A phenylalanine on a short helix lay at the centre of this site, beside a second phenylalanine, a tryptophan and a proline-containing loop. The target was a DNA starvation/stationary phase protection protein from a Planctomycetota bacterium, possibly a single domain of it, and the binder was an antibody Fv. Nothing was measured experimentally: all structures and binding effects were computational predictions.

Target sequence: MRQQPLDQDLAALLADYQVLYMKLRGYHWTVTGPLFFGLHAKFEELYDEAAEKVDALAERLAARGARPPVTLREQLALARLKEDAGQPSANDMVRNVATDLETLNVSLRALEQAATRAGDAATQNLVQGYADGQEKTIWMLRAFLHG

Starting binder: VH: EVQLQESGPSLVKPSQTLSLTCSVTGDSITRGAWSWIRKFPGNKLEYMGYIYRRGRTEYHPSLKSRISITRDTSKNQHYLQLSSVTTEDTATYYCANVYFSYWGEGTLVTVSA VL: DIVLTQSPATLSVTPGDSVSLSCRASQSVFSFFHWYQQKSHESPRLLIKYAKKLESGIPSRFSGSGSGTDFTLSINSVETEDFGMYFCQQFLLLPVTFGGGTKLEIK

Predicted starting complex, target first:
Amino acid sequence: MRQQPLDQDLAALLADYQVLYMKLRGYHWTVTGPLFFGLHAKFEELYDEAAEKVDALAERLAARGARPPVTLREQLALARLKEDAGQPSANDMVRNVATDLETLNVSLRALEQAATRAGDAATQNLVQGYADGQEKTIWMLRAFLHG
Amino acid sequence: EVQLQESGPSLVKPSQTLSLTCSVTGDSITRGAWSWIRKFPGNKLEYMGYIYRRGRTEYHPSLKSRISITRDTSKNQHYLQLSSVTTEDTATYYCANVYFSYWGEGTLVTVSA
Amino acid sequence: DIVLTQSPATLSVTPGDSVSLSCRASQSVFSFFHWYQQKSHESPRLLIKYAKKLESGIPSRFSGSGSGTDFTLSINSVETEDFGMYFCQQFLLLPVTFGGGTKLEIK
Repeated sequence: MRQQPLDQDLAALLADYQVLYMKLRGYHWTVTGPLFFGLHAKFEELYDEAAEKVDALAERLAARGARPPVTLREQLALARLKEDAGQPSANDMVRNVATDLETLNVSLRALEQAATRAGDAATQNLVQGYADGQEKTIWMLRAFLHG
Repeated sequence: EVQLQESGPSLVKPSQTLSLTCSVTGDSITRGAWSWIRKFPGNKLEYMGYIYRRGRTEYHPSLKSRISITRDTSKNQHYLQLSSVTTEDTATYYCANVYFSYWGEGTLVTVSA
Repeated sequence: DIVLTQSPATLSVTPGDSVSLSCRASQSVFSFFHWYQQKSHESPRLLIKYAKKLESGIPSRFSGSGSGTDFTLSINSVETEDFGMYFCQQFLLLPVTFGGGTKLEIK
């Protein structure tokens, strides 16, 4: 059997990072209040990281012989994360991002296991790196909310 | 390359309004935030406030009653006004971008009679 | 306001020496912290962003370490162009605040 389920999971993950990317860009544009400079900068750092992950996942799909989703409509249809059309407070923005990263880490761990069973070391390595980095980011964002 | 340049009078009398211009090239002032910072004699730096997209401003609480930051997007300039100045307002005034990675050259403003 | 305390106030060294400059915050600023150099009659120049990241165009002899409340700027093998003032900055919480500076001067 070809790795079609793995390709579907990779495409959904790509789409999720695209939704997160736009959410973070929106938060970067709209954040106000006493934490402005820190969060404005942090949201940009995080959306730059999301954009790099979208690119890497698209290239991983292509390397597997699969077509990555290349339209916003396709990506929005595949994404499991939800857009944020509201105007959350700075603290709610941080909470929303931490929650989205937690949701993504569940998907990354599942995808790592699927890649291991399929013998796809390149995908395994890619998603392990994402999960490790995001655990650190989640911890910092949660600490930020309590501090 | 983003460049910022402050301009305005170098001497202002007490009780008057200090007015400075920051001219920006290489980026649009409609993007991000643009800050004013001053450096007092003795090397103390003080953040003064910023102007953000659509003209929204935030000011240092100690200056809030005397400060106004405005802009003219057609000239790609933003402006600092500080009213009721005293000799304590003598400083070198800088403008900077939101990341504090680009600063103007600074302009010394002396407040004296 | 978050107070940043820099030490020492003045550091006299010979070119070739390696030095460390300290900045302590009155409360945690995580890594929302920058280091600047300012030479006589010049504007501040960003050296280290986010406590540890070298700004583009800054020599690799500069490095930053620390997080939270205790931060260090290190210069490995000081060169003659490195003499001047060094400032730390926090931007976690408004108002943005700066340290009082460390003057690095030739012995």

Binder residues are marked HC (heavy chain) or LC (light chain), and unmarked residues belong to the target. Numbering is sequential along each chain. At the start, both chains surrounded the central Phe37, while the HC reached toward Trp29 and the LC toward Phe144. Each variant was built on and compared with the reference, the best design up to that point.

## HC R53L

Consider HC R53L, which raised the predicted affinity relative to the starting design. Arginine and leucine at this CDR-H2 position both lay against Trp29. The compact, nonpolar leucine probably covered the indole without the cost of partly burying a charge. This variant became the reference.

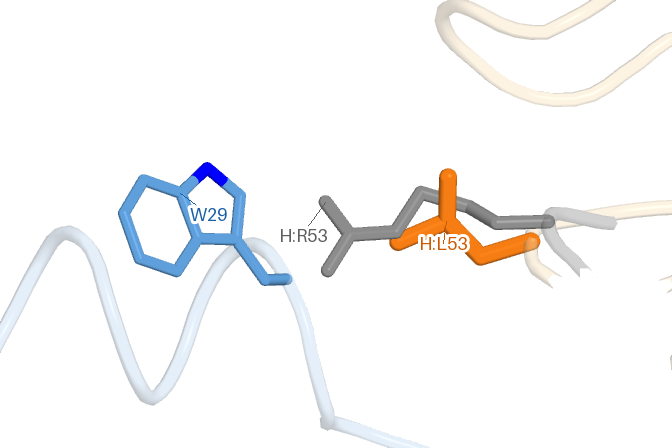
HC R53L is shown beside Trp29, with the old side chain in gray, the new one in orange and target residues in blue. Dashes in these pictures mark polar contacts in a single prediction; a bond that most other predictions lack is treated as absent in the text.

## LC F30T

Introduced into CDR-L1, LC F30T compromised the predicted affinity. The phenylalanine had rested on Ala143 and Phe144, whereas threonine made no lasting contact. A small polar side chain apparently could not reach this hydrophobic patch, and LC Phe30 was kept.

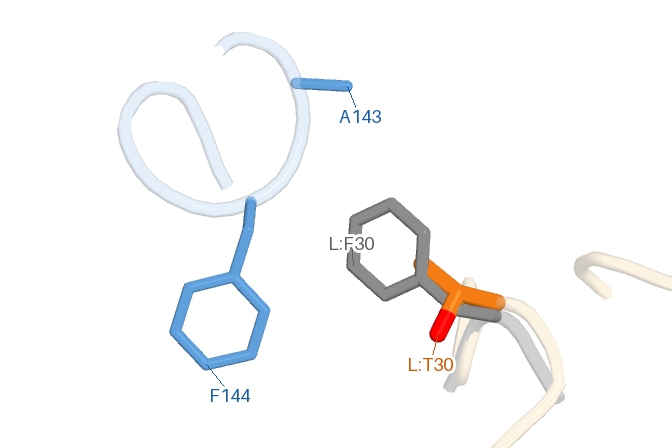
LC F30T is shown with Ala143 and Phe144.

## HC R54G and LC S31D

With HC R54G and LC S31D, the binder was predicted to grip the target better. Neither CDR position touched the target consistently before or after, so the contacts did not explain the gain. Lower positive charge or altered loop flexibility may have contributed. Both changes entered the reference.

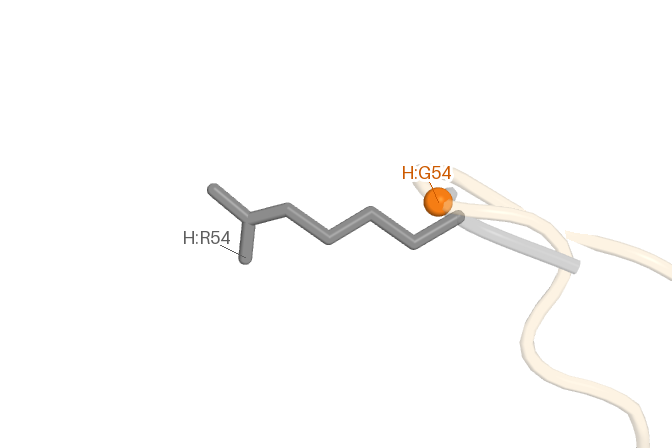
HC R54G is shown with no target residue close enough to be drawn.

## HC R56E and HC Y99D

With HC R56E and HC Y99D, predicted binding weakened. HC Arg56 had lain against Thr32 and hydrogen-bonded to the Val31 backbone, and HC Tyr99, in CDR-H3, had hydrogen-bonded to Glu44. Both acidic replacements lost contact, although HC Tyr52 gained a hydrogen bond to His40. A carboxylate cannot normally donate a hydrogen bond, and one near Glu44 could be repelled. Neither change was kept.

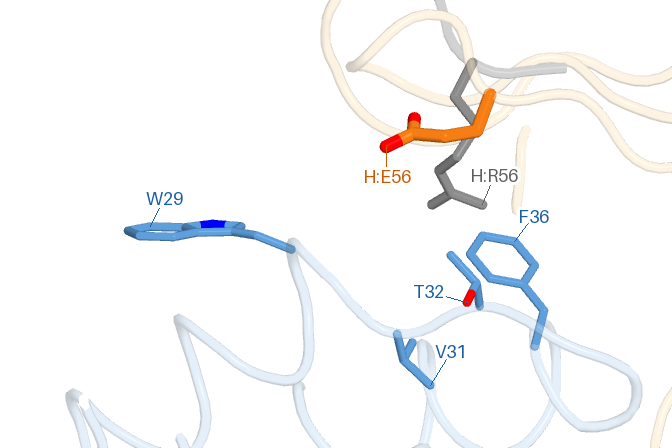
HC R56E is shown with Trp29, Val31, Thr32 and Phe36.

## HC Y52L

When HC Y52L was set against the reference, predicted binding favored the reference by a wide margin. This CDR-H2 tyrosine had hydrogen-bonded to the backbone of His28 and Trp29 while nestling against Trp29, Phe36 and His40. Leucine retained only Phe36, and a new contact between HC Tyr99 and His40 did not compensate. Hydrophobicity alone seemed insufficient, so the tyrosine stayed.

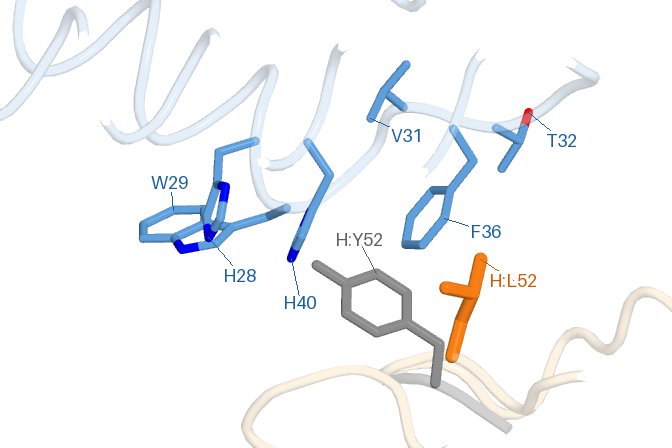
HC Y52L is shown with His28, Trp29, Val31, Thr32, Phe36 and His40.

## HC Y52D

HC Y52D is worth a look because it impaired predicted binding. Aspartate, short and charged, reproduced neither the tyrosine's hydrogen bonds nor its aromatic packing, and was discarded. The contacts did not explain why it cost less than leucine, which had at least touched Phe36.

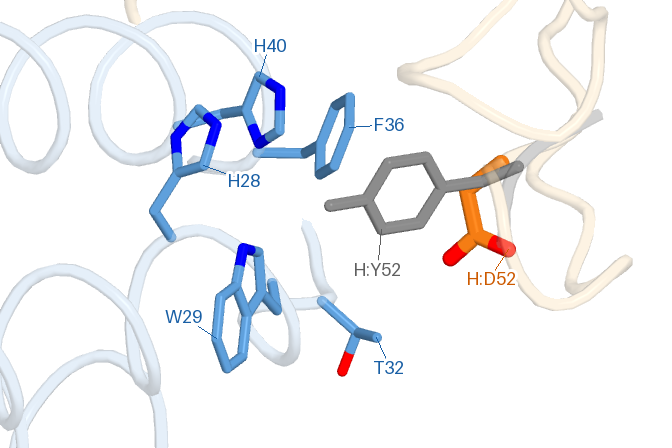
HC Y52D is shown with His28, Trp29, Thr32, Phe36 and His40.

## HC L53W and HC V98Y

Consider HC L53W with HC V98Y, a pair that sharply lowered the predicted affinity. HC Leu53 had covered Trp29, and HC Val98, in CDR-H3, had fitted against Phe36 and Phe37. The variant could not be placed reliably on the target. Crowding by either larger ring was a plausible cause, and the reference stood.

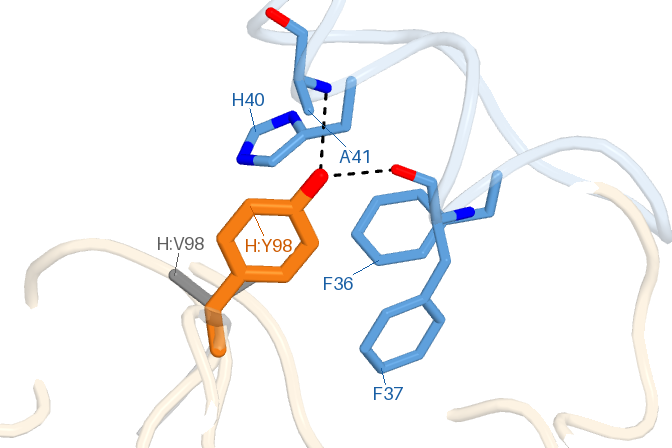
HC V98Y is shown with Phe36, Phe37, His40 and Ala41.

## HC Y50N

Introduced into CDR-H2, HC Y50N severely compromised the predicted affinity. The tyrosine had spanned Phe36 and Phe37, and with asparagine no trustworthy binding arrangement emerged. This single change suggested that the paired phenylalanines needed a broad surface that a small amide could not supply. HC Tyr50 was retained.

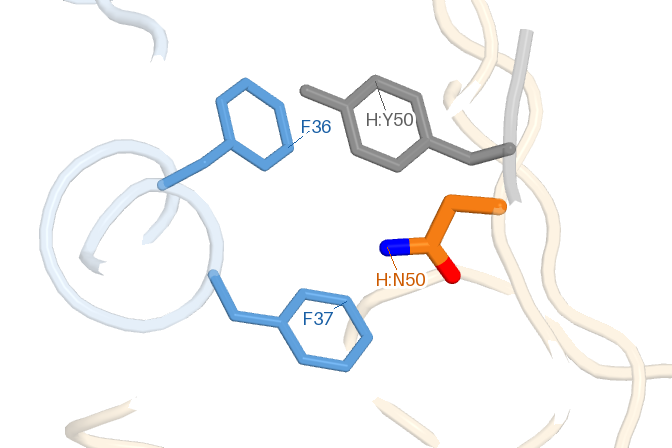
HC Y50N is shown with Phe36 and Phe37.

## HC Y52V and LC F32Y

With HC Y52V and LC F32Y, the modelled grip on the target was much worse. HC Val52 reached only Phe36 and lacked the tyrosine's backbone hydrogen bonds. In CDR-L1, LC Tyr32 kept the phenylalanine's contacts with Gly38 and Phe144 but lost Lys42. Given the leucine result, the HC change could have sufficed to explain the loss. Both changes were dropped.

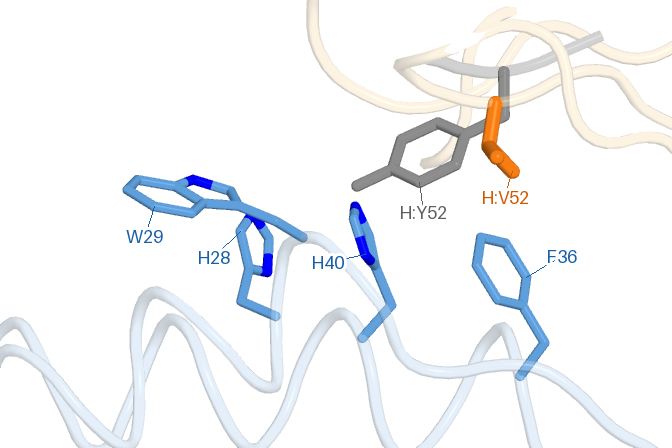
HC Y52V is shown with His28, Trp29, Phe36 and His40.

## HC Y99F and LC L92E

With HC Y99F and LC L92E, predicted binding weakened greatly, and the binder's placement became uncertain. The first change removed the hydroxyl available to bond with Glu44. The second put a charge in CDR-L3 where leucine had lain against Leu35 and Phe144. Either could have been damaging, and neither was carried forward.

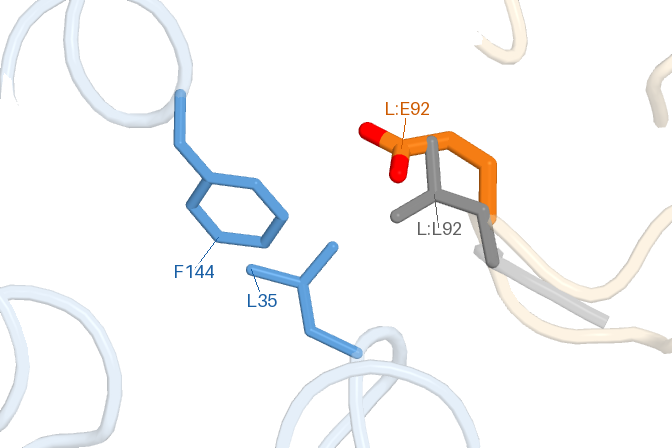
LC L92E is shown with Leu35 and Phe144, with the variant laid onto the earlier design's pose.

## LC Y50F and LC L93Y

Between the reference and the variant with LC Y50F and LC L93Y, the predicted advantage lay heavily with the reference. In CDR-L2, LC Tyr50 had only grazed Ala41, whereas phenylalanine met Ala41, Lys42 and Glu45. In CDR-L3, however, LC Tyr93 lost the leucine's contact with Pro34.

The rest of the interface shifted too. HC Tyr99 gained hydrogen bonds to His28 and His40, but HC Tyr52 lost its His28 backbone bond and its packing on His40, and LC Leu92 left Leu35. The new contacts apparently did not make up for those displaced, and the pair was rejected.

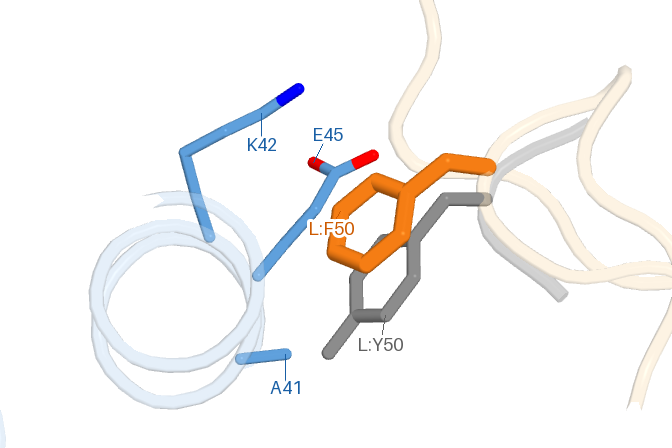
LC Y50F is shown with Ala41, Lys42 and Glu45, with the old binder laid onto the new pose.

## HC Y52S and LC F32L

The pairing of HC Y52S and LC F32L merits a look because it impaired computed binding. HC Ser52 made no stable contact, suggesting that a hydroxyl was of little use without the ring's reach. LC Leu32 still touched Gly38 and Phe144, though not Lys42. Its own effect could not be separated, and the reference was unchanged.

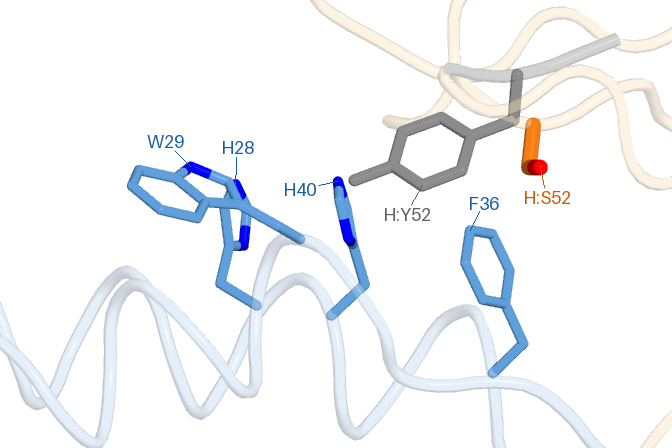
HC Y52S is shown with His28, Trp29, Phe36 and His40.

## HC Y52I and HC Y99K

Consider HC Y52I with HC Y99K, which together lowered the predicted affinity. Isoleucine, like leucine and valine, kept only Phe36. HC Lys99 replaced the hydrogen bond to Glu44 with a salt bridge, but any benefit seemed too small to offset the loss of HC Tyr52. Both tyrosines stayed.

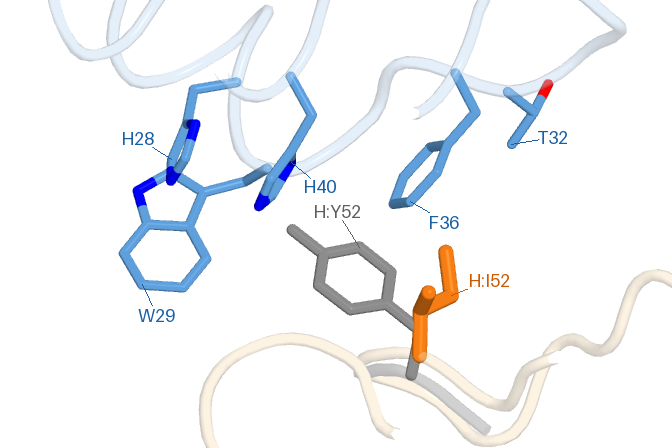
HC Y52I is shown with His28, Trp29, Thr32, Phe36 and His40.

## HC V98T and LC F32L

Introduced together, HC V98T and LC F32L improved the predicted affinity. HC Thr98 only brushed Phe37 and His40, where valine had pressed against Phe36 and Phe37. LC Leu32 again kept Gly38 and Phe144 and gave up Lys42.

The gains appeared elsewhere: HC Ala33 met Phe37, and HC Tyr99 settled against His40 and hydrogen-bonded to its backbone. The pair may have let neighboring residues seat more closely, although neither change could be credited alone. This variant became the reference.

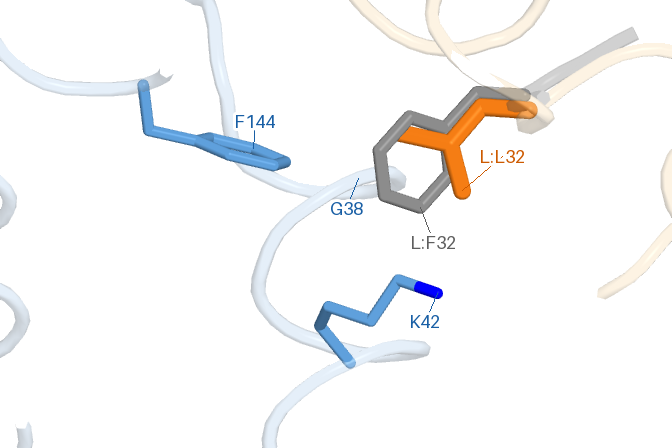
LC F32L is shown with Gly38, Lys42 and Phe144.

## LC F30P and LC F91V

With LC F30P and LC F91V, the binder was expected to grip the target less well. LC Pro30 lost Phe144 and scarcely reached Ala143. In CDR-L3, LC Val91 preserved the backbone-to-backbone hydrogen bond with Gly38 but lost the ring's contact with Phe37. HC Tyr99 also lost a bond to the Ala41 backbone, and LC Leu93 left Leu35. Reduced hydrophobic coverage was the likely cause, and both phenylalanines were kept.

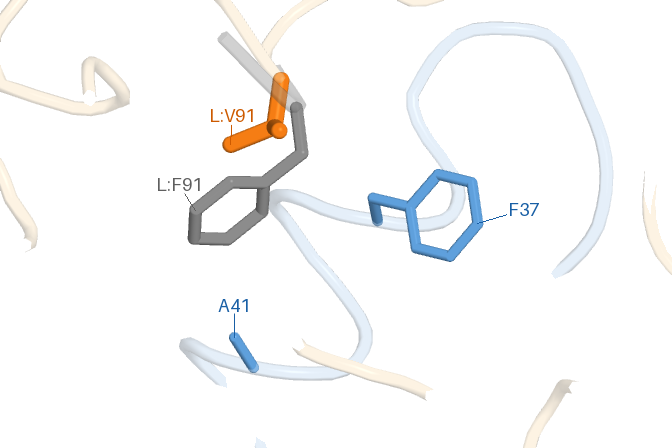
LC F91V is shown with Phe37 and Ala41.

## LC L32G

With LC L32G, modelled binding weakened. Removing the side chain abolished the contacts with Gly38 and Phe144, and HC Tyr99 lost its Ala41 backbone bond. The position apparently needed some nonpolar bulk, though not necessarily a ring. LC Leu32 remained.

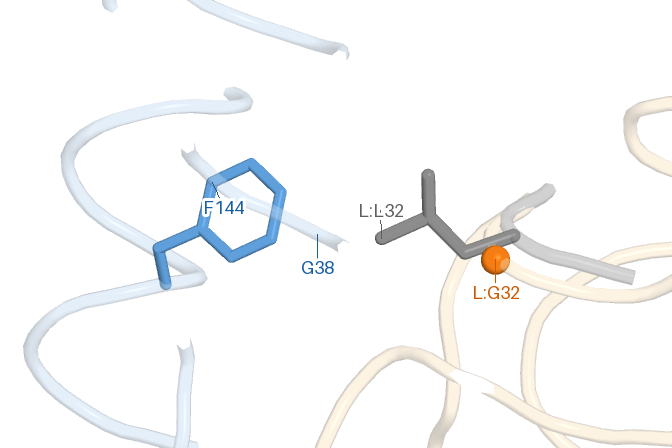
LC L32G is shown with Gly38 and Phe144.

## HC Y99V and HC F100I

Compared with the variant carrying HC Y99V and HC F100I, the reference had a large predicted advantage. HC Tyr99 had lain along His40 and Ala41, hydrogen-bonding to their backbone and to Glu44, whereas valine just skimmed Ala41. HC Ile100 lost the phenylalanine's contact with Phe37. Closer contact between LC Tyr50 and Ala41 did not compensate. The branched side chains probably lacked the necessary reach, and neither was kept.

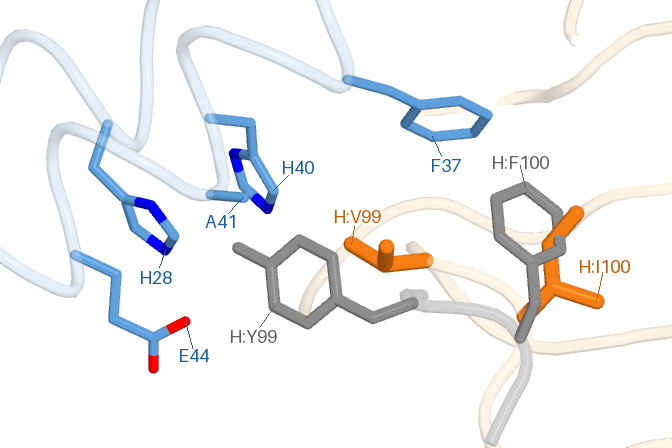
HC Y99V and HC F100I are shown with His28, Phe37, His40, Ala41 and Glu44.

## What the predictions favored

The best design carried HC R53L, R54G and V98T with LC S31D and F32L. Its predicted binding was far better than that of the starting design, and its interface was modelled with moderate confidence. In this model LC Asp31 formed a salt bridge with Lys42, which had not been evident when the change was introduced.

Final binder: VH: EVQLQESGPSLVKPSQTLSLTCSVTGDSITRGAWSWIRKFPGNKLEYMGYIYLGGRTEYHPSLKSRISITRDTSKNQHYLQLSSVTTEDTATYYCANTYFSYWGEGTLVTVSA VL: DIVLTQSPATLSVTPGDSVSLSCRASQSVFDLFHWYQQKSHESPRLLIKYAKKLESGIPSRFSGSGSGTDFTLSINSVETEDFGMYFCQQFLLLPVTFGGGTKLEIK

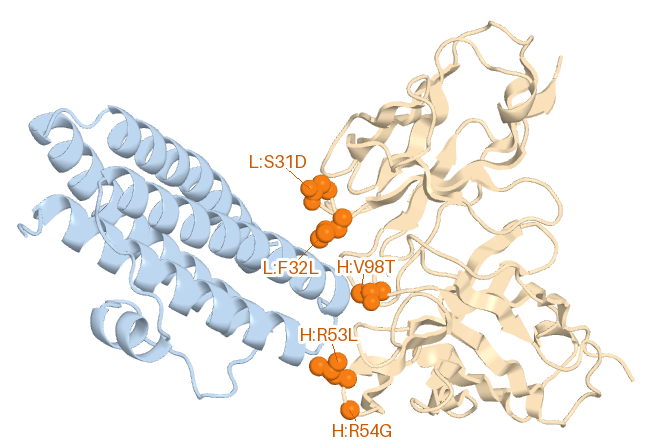
The final complex is shown with the target in pale blue, the binder in pale orange and the side chains that differ from the start as orange spheres.

The predictions favored a hydrophobic enclosure for Phe36 and Phe37, with aromatic rings at HC 50, HC 100 and LC 91, supported by HC Ala33, HC Tyr47, LC Leu94 and LC Val96. Nonpolar side chains also suited the flanks: leucine at HC 53 for Trp29, phenylalanine at LC 30 and leucine at LC 32 for Phe144, and leucines at LC 92 and 93 for Leu35 and Pro34.

Polar recognition favored long side chains able to donate hydrogen bonds. Tyrosine at HC 52 joined packing to bonds with the His28 and Trp29 backbone, and no replacement tried reproduced this. HC Tyr99 played a similar role at His40, Ala41 and Glu44, as did HC Arg56 at Val31 and Thr32.

Single changes argued most clearly against shrinking HC Tyr50, HC Tyr52, LC Phe30 or LC Leu32. Paired changes argued more tentatively against bulky rings at HC 53, HC 98 or LC 93, and against acidic residues facing Glu44, the Val31 backbone or the Leu35 and Phe144 patch.